Designing a minibinder against a PepSY-like domain

A tyrosine sat on a loop at the rim of this site, beside strands crowded with glutamates and dotted with hydrophobic side chains. The target was a putative beta-lactamase-inhibitor-like PepSY-like domain-containing protein from Cytophagales.

Target sequence: MKASKQQKNREEQLFVSDAVLLTFRQLFPELDLSKVTWSWEVPYKIYEAEFEADDKEYEVEIAVTGQHILTEIEIESDQLPEAVRKSMRKTYPNQSVDEIERVEYSNGLVYYEIELEKGEKTREVFYREDGLFIGESEHF

Starting 92-residue binder: ESEFRFSTFDDDDDAEEDGPFVLFHAFRKQHRNGDDDVDEDVVRKAAIILLKIARDQGLDAGPDYTVEEVKQFTYEEMQILMPELIAAMLAQ

Predicted complex (target, then binder):
């Protein structure tokens, strides 16, 4: 295993910068911060906030400068745009959906990341909301 | 073992502004899962596209590197460059 994002995690997870906290508070002004789990992505210098709101899992990424990068929201399959569902089932008719995340960049870019499984093999596929295939990552 | 394929990154002359954002997030998730077999050429193309866009927009936060220098970057150097470019572009 690559010892990626947790190399200095004890020190980094103890202190979230004021710039990052300010941005997070502006995005989620009523959220109880005690319910947020923070982590730090080395080498990318990105803080990651994980929490649950409205029965959904959120992951929010904010650069060390305080710049909001993106928000990921775990969604159910009935919340997937029909165009995406149709395109995905045409290409992967026999794979089960394990997880769906809606990704929203701070500049307004929206796409969907779908984890598909067949047996012990997994695949992640990426679609724009209109069903356009963006890419895939297959793991054996 | 894994394979990573993007359908929208094959043309250096017609760079899509949104493509590098999707790639940046996608390869970081692969990296979190312990899969280091990322296509470095795809990542390099994305970094070069971001650099060109940043230069066209006159961004101060962009690195001083030339396109020719980025073509020679290691994967580790690109991992540092891309988040800085992404953050600078989003800060507009």
């Amino acid at each position: 295993m690559k010892a990626s994002k947790q190399q200095k995690n004890r020190e980094e997870q103890l202190f979230v910068s004021d710039a990052v906290l300010l941005t997070f508070r502006q995005l989620f002004p009523e959220l109880d911060l005690s319910k947020v789990t923070w982590s730090w992505e080395v080498p990318y210098k990105i803080y990651e906030a994980e929490f649950e709101a409205d029965d959904k899992e959120y992951e929010v990424e904010i650069a060390v400068t305080g710049q909001h990068i993106l928000t990921e929201i775990e969604i159910e399959s009935d919340q997937l745009p029909e165009a995406v569902r149709k395109s995905m089932r045409k290409t992967y008719p026999n794979q089960s959906v394990d997880e769906i995340e809606r990704v929203e960049y701070s500049n307004g870019l929206v796409y969907y990341e779908i984890e598909l499984e067949k047996g012990e093999k997994t695949r992640e596929v990426f679609y724009r909301e209109d069903g356009l295939f963006i890419g895939e990552s297959e793991h054996f | 073992e894994s394979e990573f394929r993007f359908s929208t990154f094959d043309d250096d002359d017609d760079a899509e502004e949104d493509g590098p954002f999707v790639l940046f997030h996608a390869f970081r998730k692969q990296h979190r899962n312990g899969d280091d077999d990322v296509d470095e050429d795809v990542v390099r193309k994305a970094a070069i596209i971001l650099l060109k866009i940043a230069r066209d927009q006159g961004l101060d936060a962009g690195p001083d590197y030339t396109v020719e220098e980025v073509k020679q970057f290691t994967y580790e150097e690109m991992q540092i460059l891309m988040p800085e470019l992404i953050a600078a572009m989003l800060a507009q």

Every structure and binding verdict here came from computation, not experiment.

That tyrosine, the target's Y44, met the binder's first and fourth helices, while a binder strand paired with the target's edge around E136. Each mutant was made from the current lead and compared with it. Below, substituted residues belong to the binder and their partners to the target.

We began with F21L/I80V. F21 lay against Y105 and L109, its backbone hydrogen-bonded to Y105, while I80 had no lasting partner. The mutant was a better predicted binder and became the current lead. L21 kept those contacts and V80 grazed K45, so an aromatic ring seemed unnecessary at 21, though neither substitution could be credited alone.

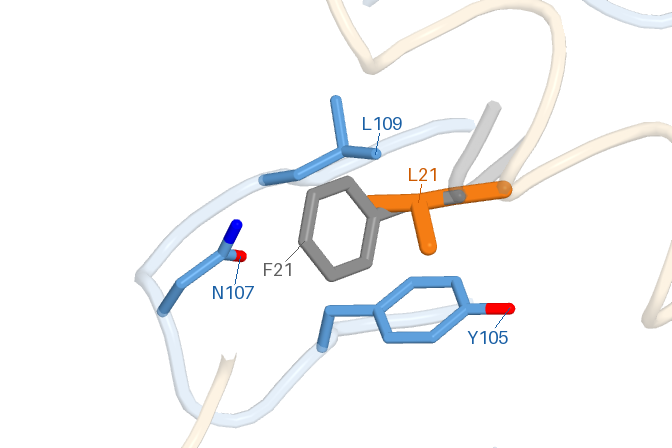
F21L is shown near Y105 and L109, with the old side chain gray, the new one orange and target residues blue. Here and below, any dashes link polar atoms that lie close in one sampled model; the text goes by what most predictions agree on, which may be fewer bonds.

R28A replaced an arginine salt-bridged to E41 and E61. The predicted loss was large. No reliable binding arrangement emerged, probably because alanine could neither reach those carboxylates nor offset their charge.

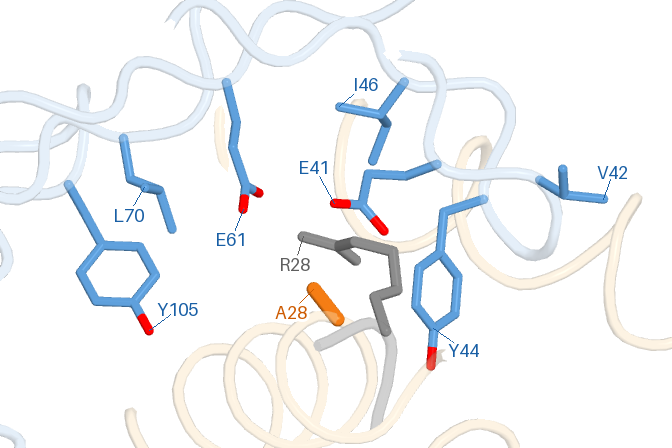
R28A is shown with E41, Y44, I46 and E61.

In V22K/A26I/L90V, V22 had touched Y111, F126 and I134, A26 had touched F126, and L90 had rested on Q67, I69, Y105 and N107. This was a much poorer predicted binder. It docked differently, with K22 bridging to E59, E72 and E101, I26 unpartnered, and V90 on A63 and I69. Lysine may have abandoned the hydrophobic patch for the acids.

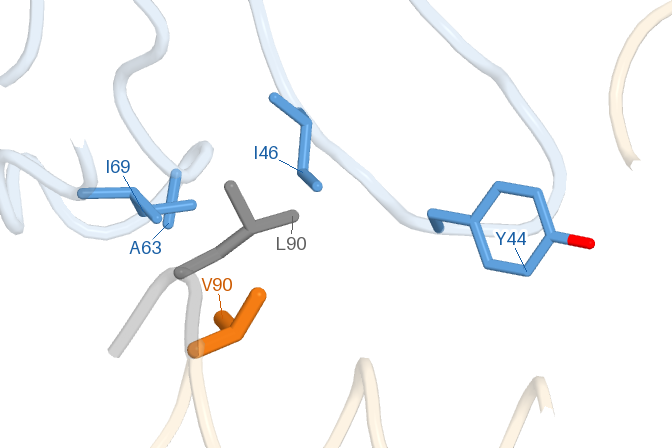
L90V is shown near A63 and I69, with the old binder laid onto the new pose.

L21I/P83E changed the leucine on Y105 and L109 and a proline touching V42. It was expected to be a weaker binder. I21 retained Y105 but lost L109 and the backbone hydrogen bond, while E83 lay on V42 and I46. Branching near the backbone may have suited 21 badly, though the added charge could also have mattered.

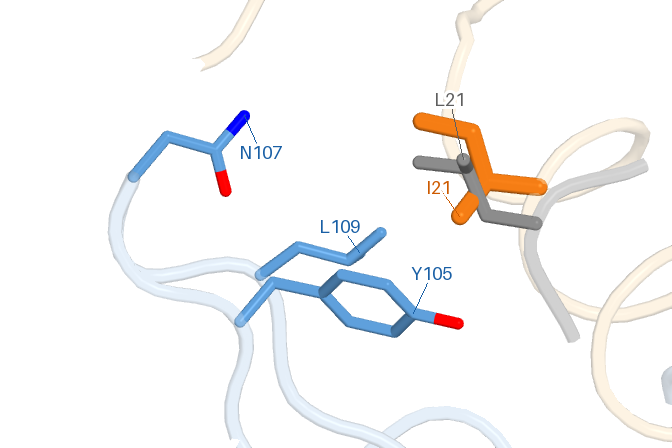
L21I is shown beside Y105, N107 and L109.

F4S/P83L altered F4, which leaned on S137, and the same proline on V42. A large predicted loss followed. The binder shifted, S4 found no stable partner, and L83 only brushed Y44 and nearby residues. Backbone pairing with E136, E138 and F140 vanished, suggesting that F4 had helped seat the strand.

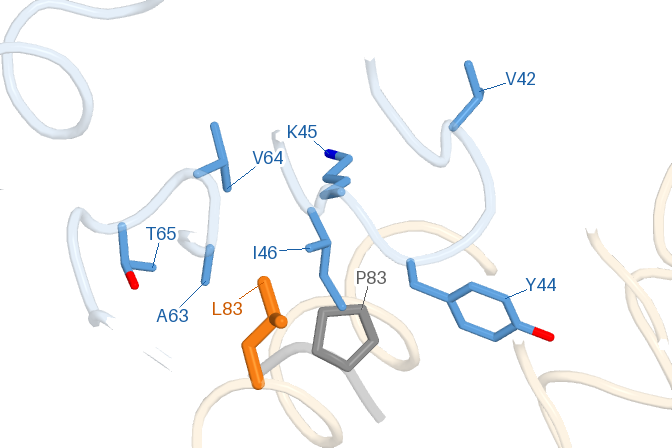
P83L is shown with V42, Y44, K45 and A63.

H25I exchanged a histidine that hydrogen-bonded to E61 and E72 and rested on L70 and V103. The mutant was expected to be a far weaker binder and had no convincing placement. Isoleucine could offer hydrophobic surface but no side-chain hydrogen bonds, which this mixed spot apparently needed.

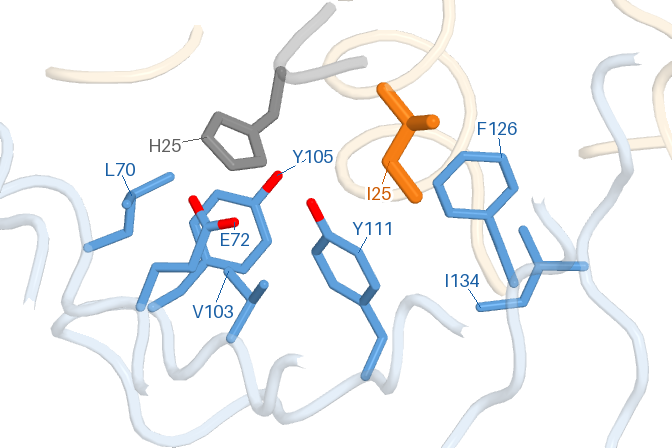
H25I is shown among L70, E72, V103 and Y111.

F4N/R5Q changed the phenylalanine on S137 and an arginine that paired with E136's backbone and bridged to E136 and E138. It was a far poorer predicted binder. The complex could not be modelled with confidence, perhaps because the strand had lost both hydrophobic bulk and positive charge.

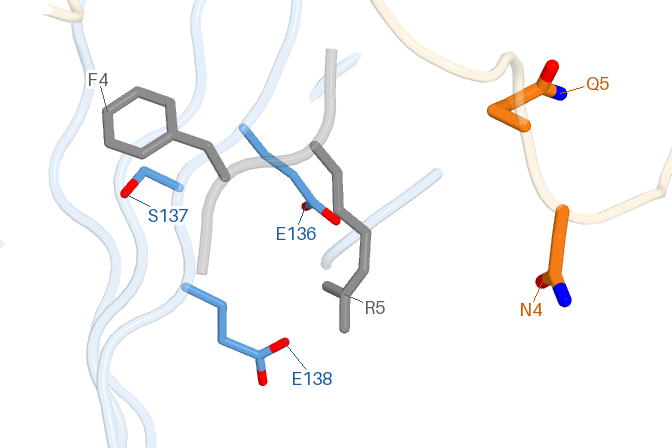
F4N/R5Q is shown near E136, S137 and E138, with the mutant laid onto the earlier design's pose.

P83T acted alone on the proline against V42. This brought a predicted gain and became the current lead. T83 hydrogen-bonded to Y44's backbone and touched I46. Elsewhere, binder H25 traded its bond to E61 for one to the target's Y111. A small hydroxyl-bearing side chain probably suited this loop, and removing proline may have eased the helix.

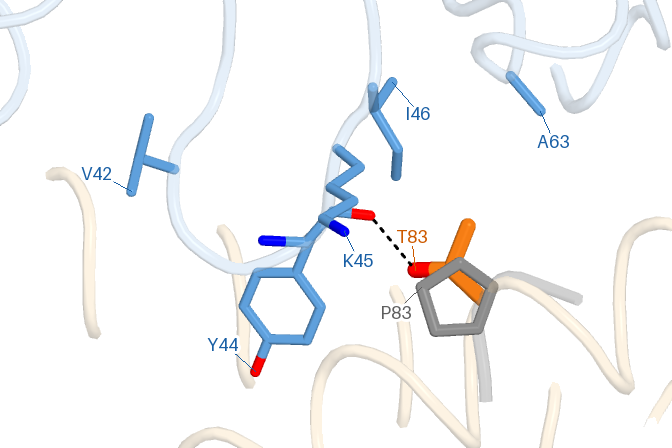
P83T is shown beside V42, Y44 and I46.

In S7I/E76L/Q79F, S7 had hydrogen-bonded to I134's backbone, E76 had touched P43, and Q79 had lain on P43 and Y44, hydrogen-bonding to the latter. The result was a large predicted loss, with no dependable docking. Removing the polar groups at 7 and 79 was a plausible cause.

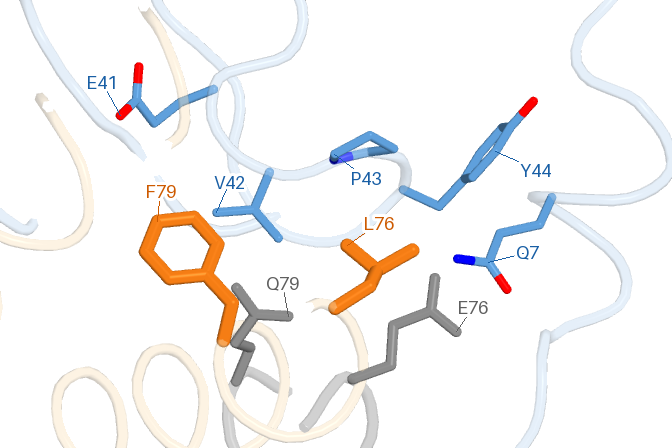
Q79F and E76L are shown near P43 and Y44.

E3P/K29P replaced E3, backbone-paired with the like-charged E138, and K29, bridged to E72, E101 and E113. This was expected to be a much weaker binder. Its position shifted, and neither proline held a contact. Lacking an amide hydrogen, proline likely disturbed both strand and helix.

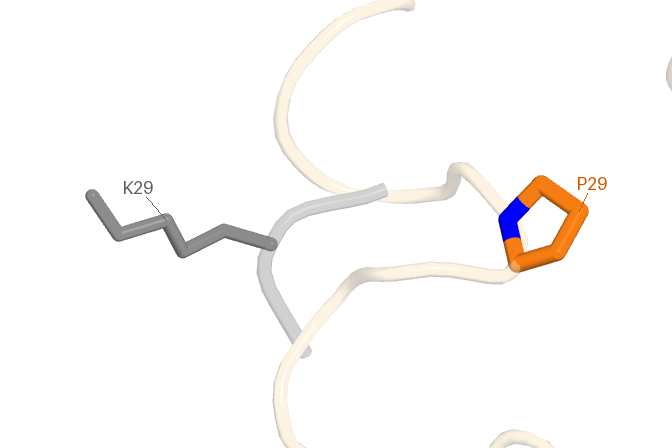
K29P is shown with the old binder laid onto the new pose and no target residue close enough to draw.

K29R/L90M changed that bridging lysine and the leucine on Q67, I69, Y105 and N107. Predicted binding was essentially unchanged, so the current lead stayed. R29 kept the same acidic partners, while M90 added S106 and a backbone hydrogen bond to Q67. Both replacements preserved the original chemistry.

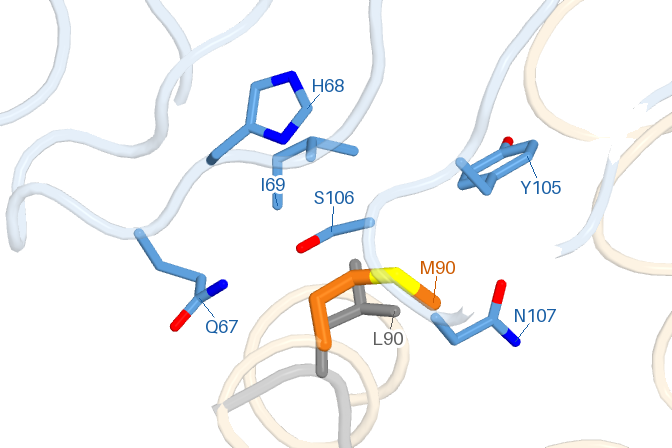
L90M is shown with Q67, I69, Y105, S106 and N107.

K29R then came alone, replacing the lysine among E72, E101 and E113. It was a much poorer predicted binder. R29 exchanged E72 for E124, and the binder's N-terminus lost its bonds to H139 and F140. Arginine apparently fitted less dependably than lysine, and L90M may have compensated earlier, though the contacts did not show how.

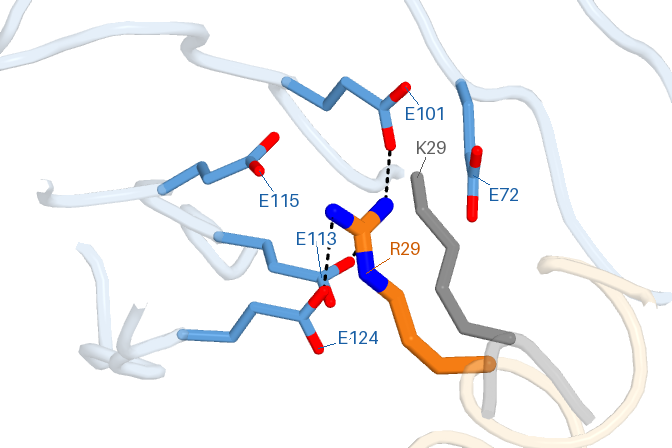
K29R is shown among E72, E101, E113 and E124.

E3R/V22M/L90F altered the glutamate paired with E138, the valine on Y111, F126 and I134, and the leucine by I69 and Y105. The predicted loss was severe, and no trustworthy complex appeared. Larger residues at 22 and 90 may have crowded the interface, but no single cause was isolated.

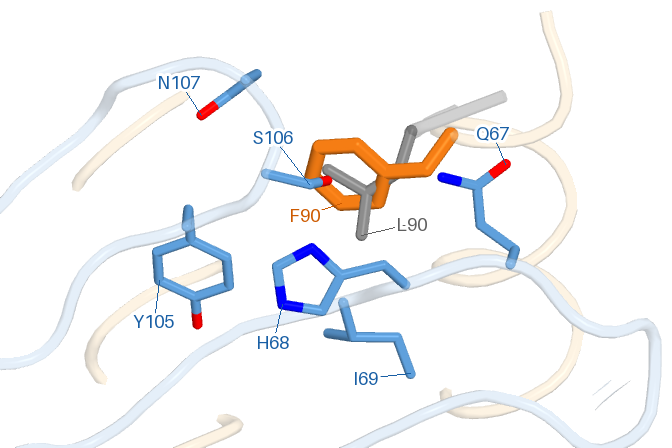
L90F is shown near Q67, I69, Y105 and N107.

In F6Y/R28F/E76L, F6 had contacted F126, I134 and G135, R28 had bridged to E41 and E61, and E76 had touched P43. This mutant was expected to be a far weaker binder. Its placement was uncertain, as with R28A, so losing that positive charge may have been enough.

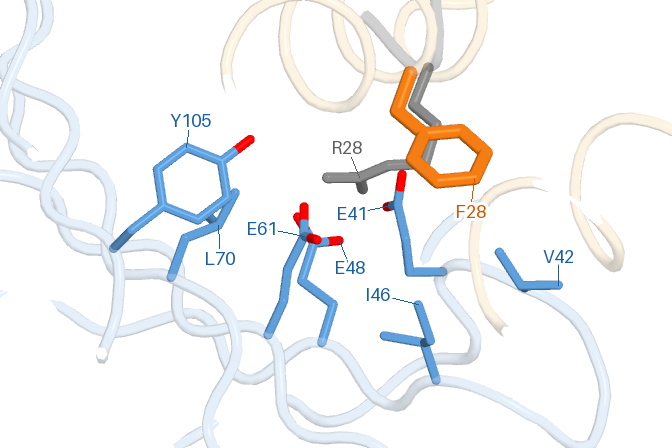
R28F is shown with E41, I46, E48 and E61.

E1M/Q30K/A87L changed E1, backbone-paired with F140, Q30, hydrogen-bonded to S137 and H139, and A87, which touched Q67. It was expected to be a stronger binder and became the current lead. M1 added a backbone hydrogen bond to H139, K30 bridged to E124, and L87 spread across A63, Q67 and I69. Better charge matching and fuller packing could both have contributed.

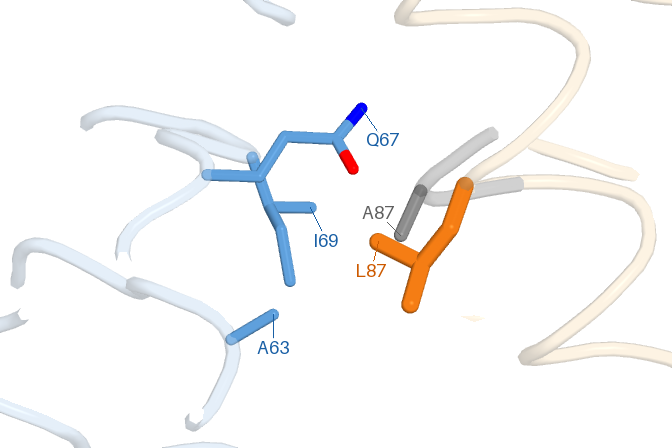
A87L is shown against A63, Q67 and I69.

D18L/V22A replaced D18, which bridged to R128 and touched L109 and I134, and the valine on Y111, F126 and I134. A predicted loss resulted. L18 lay on L109, Y111, R128 and I134 without the salt bridge, and A22 no longer reached I134. The added hydrophobic contact seemingly failed to repay those losses.

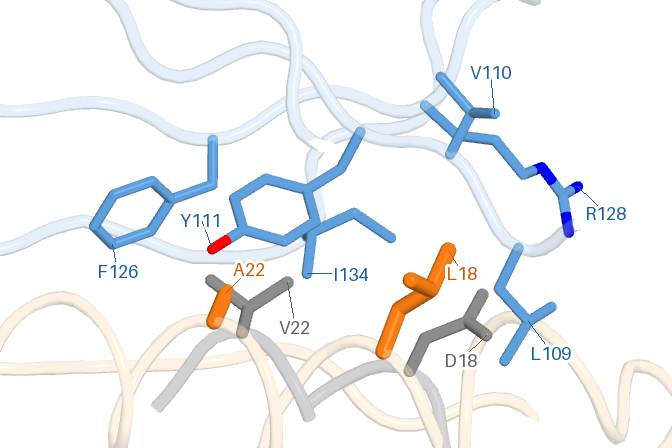
D18L/V22A is shown with L109, Y111, F126, R128 and I134.

F9N changed a loop residue with no persistent target contact. It was a poorer predicted binder. N9 also had no partner, and although binder M1 lost its bond to the target's H139, the contacts offered no clear explanation.

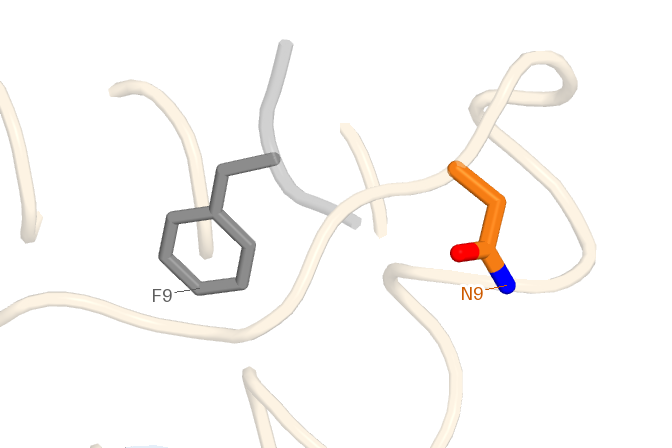
F9N is shown with the old binder laid onto the new pose and no target residue near enough to draw.

The best design overall carried E1M/F21L/Q30K/I80V/P83T/A87L. It was a far better predicted binder than the start, with a confidently modelled interface.

Final sequence: MSEFRFSTFDDDDDAEEDGPLVLFHAFRKKHRNGDDDVDEDVVRKAAIILLKIARDQGLDAGPDYTVEEVKQFTYEEMQVLMTELILAMLAQ

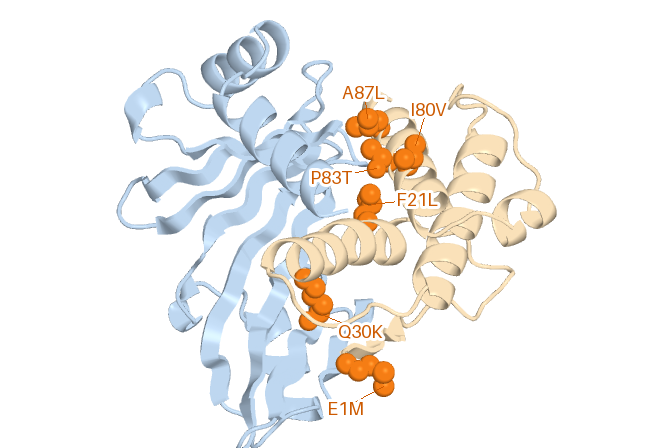
The final complex is shown with the target pale blue, the binder pale orange and the side chains changed from the start as orange spheres.

The predictions favored a first helix that answered the target's glutamates. R28 and H25 had the clearest support, with lysine preferred at 29, and R32 and K30 adding salt bridges. The same helix used L21 and a mid-sized V22 for the hydrophobic patch, and D18 for the target's R128. The favored strand paired along the target's I134 to F140 and retained F4, R5, F6 and S7. On the fourth helix, the models favored threonine at 83 and polar Q79 beside the target's Y44, with leucines at 87 and 90 over its I69.

The predictions argued against neutralizing 28, making 25 purely hydrophobic, or putting asparagine at 9. Less certainly, because the substitutions came in groups, they disfavored prolines at 3 and 29, small polar residues at 4, and a charge or size change at 22.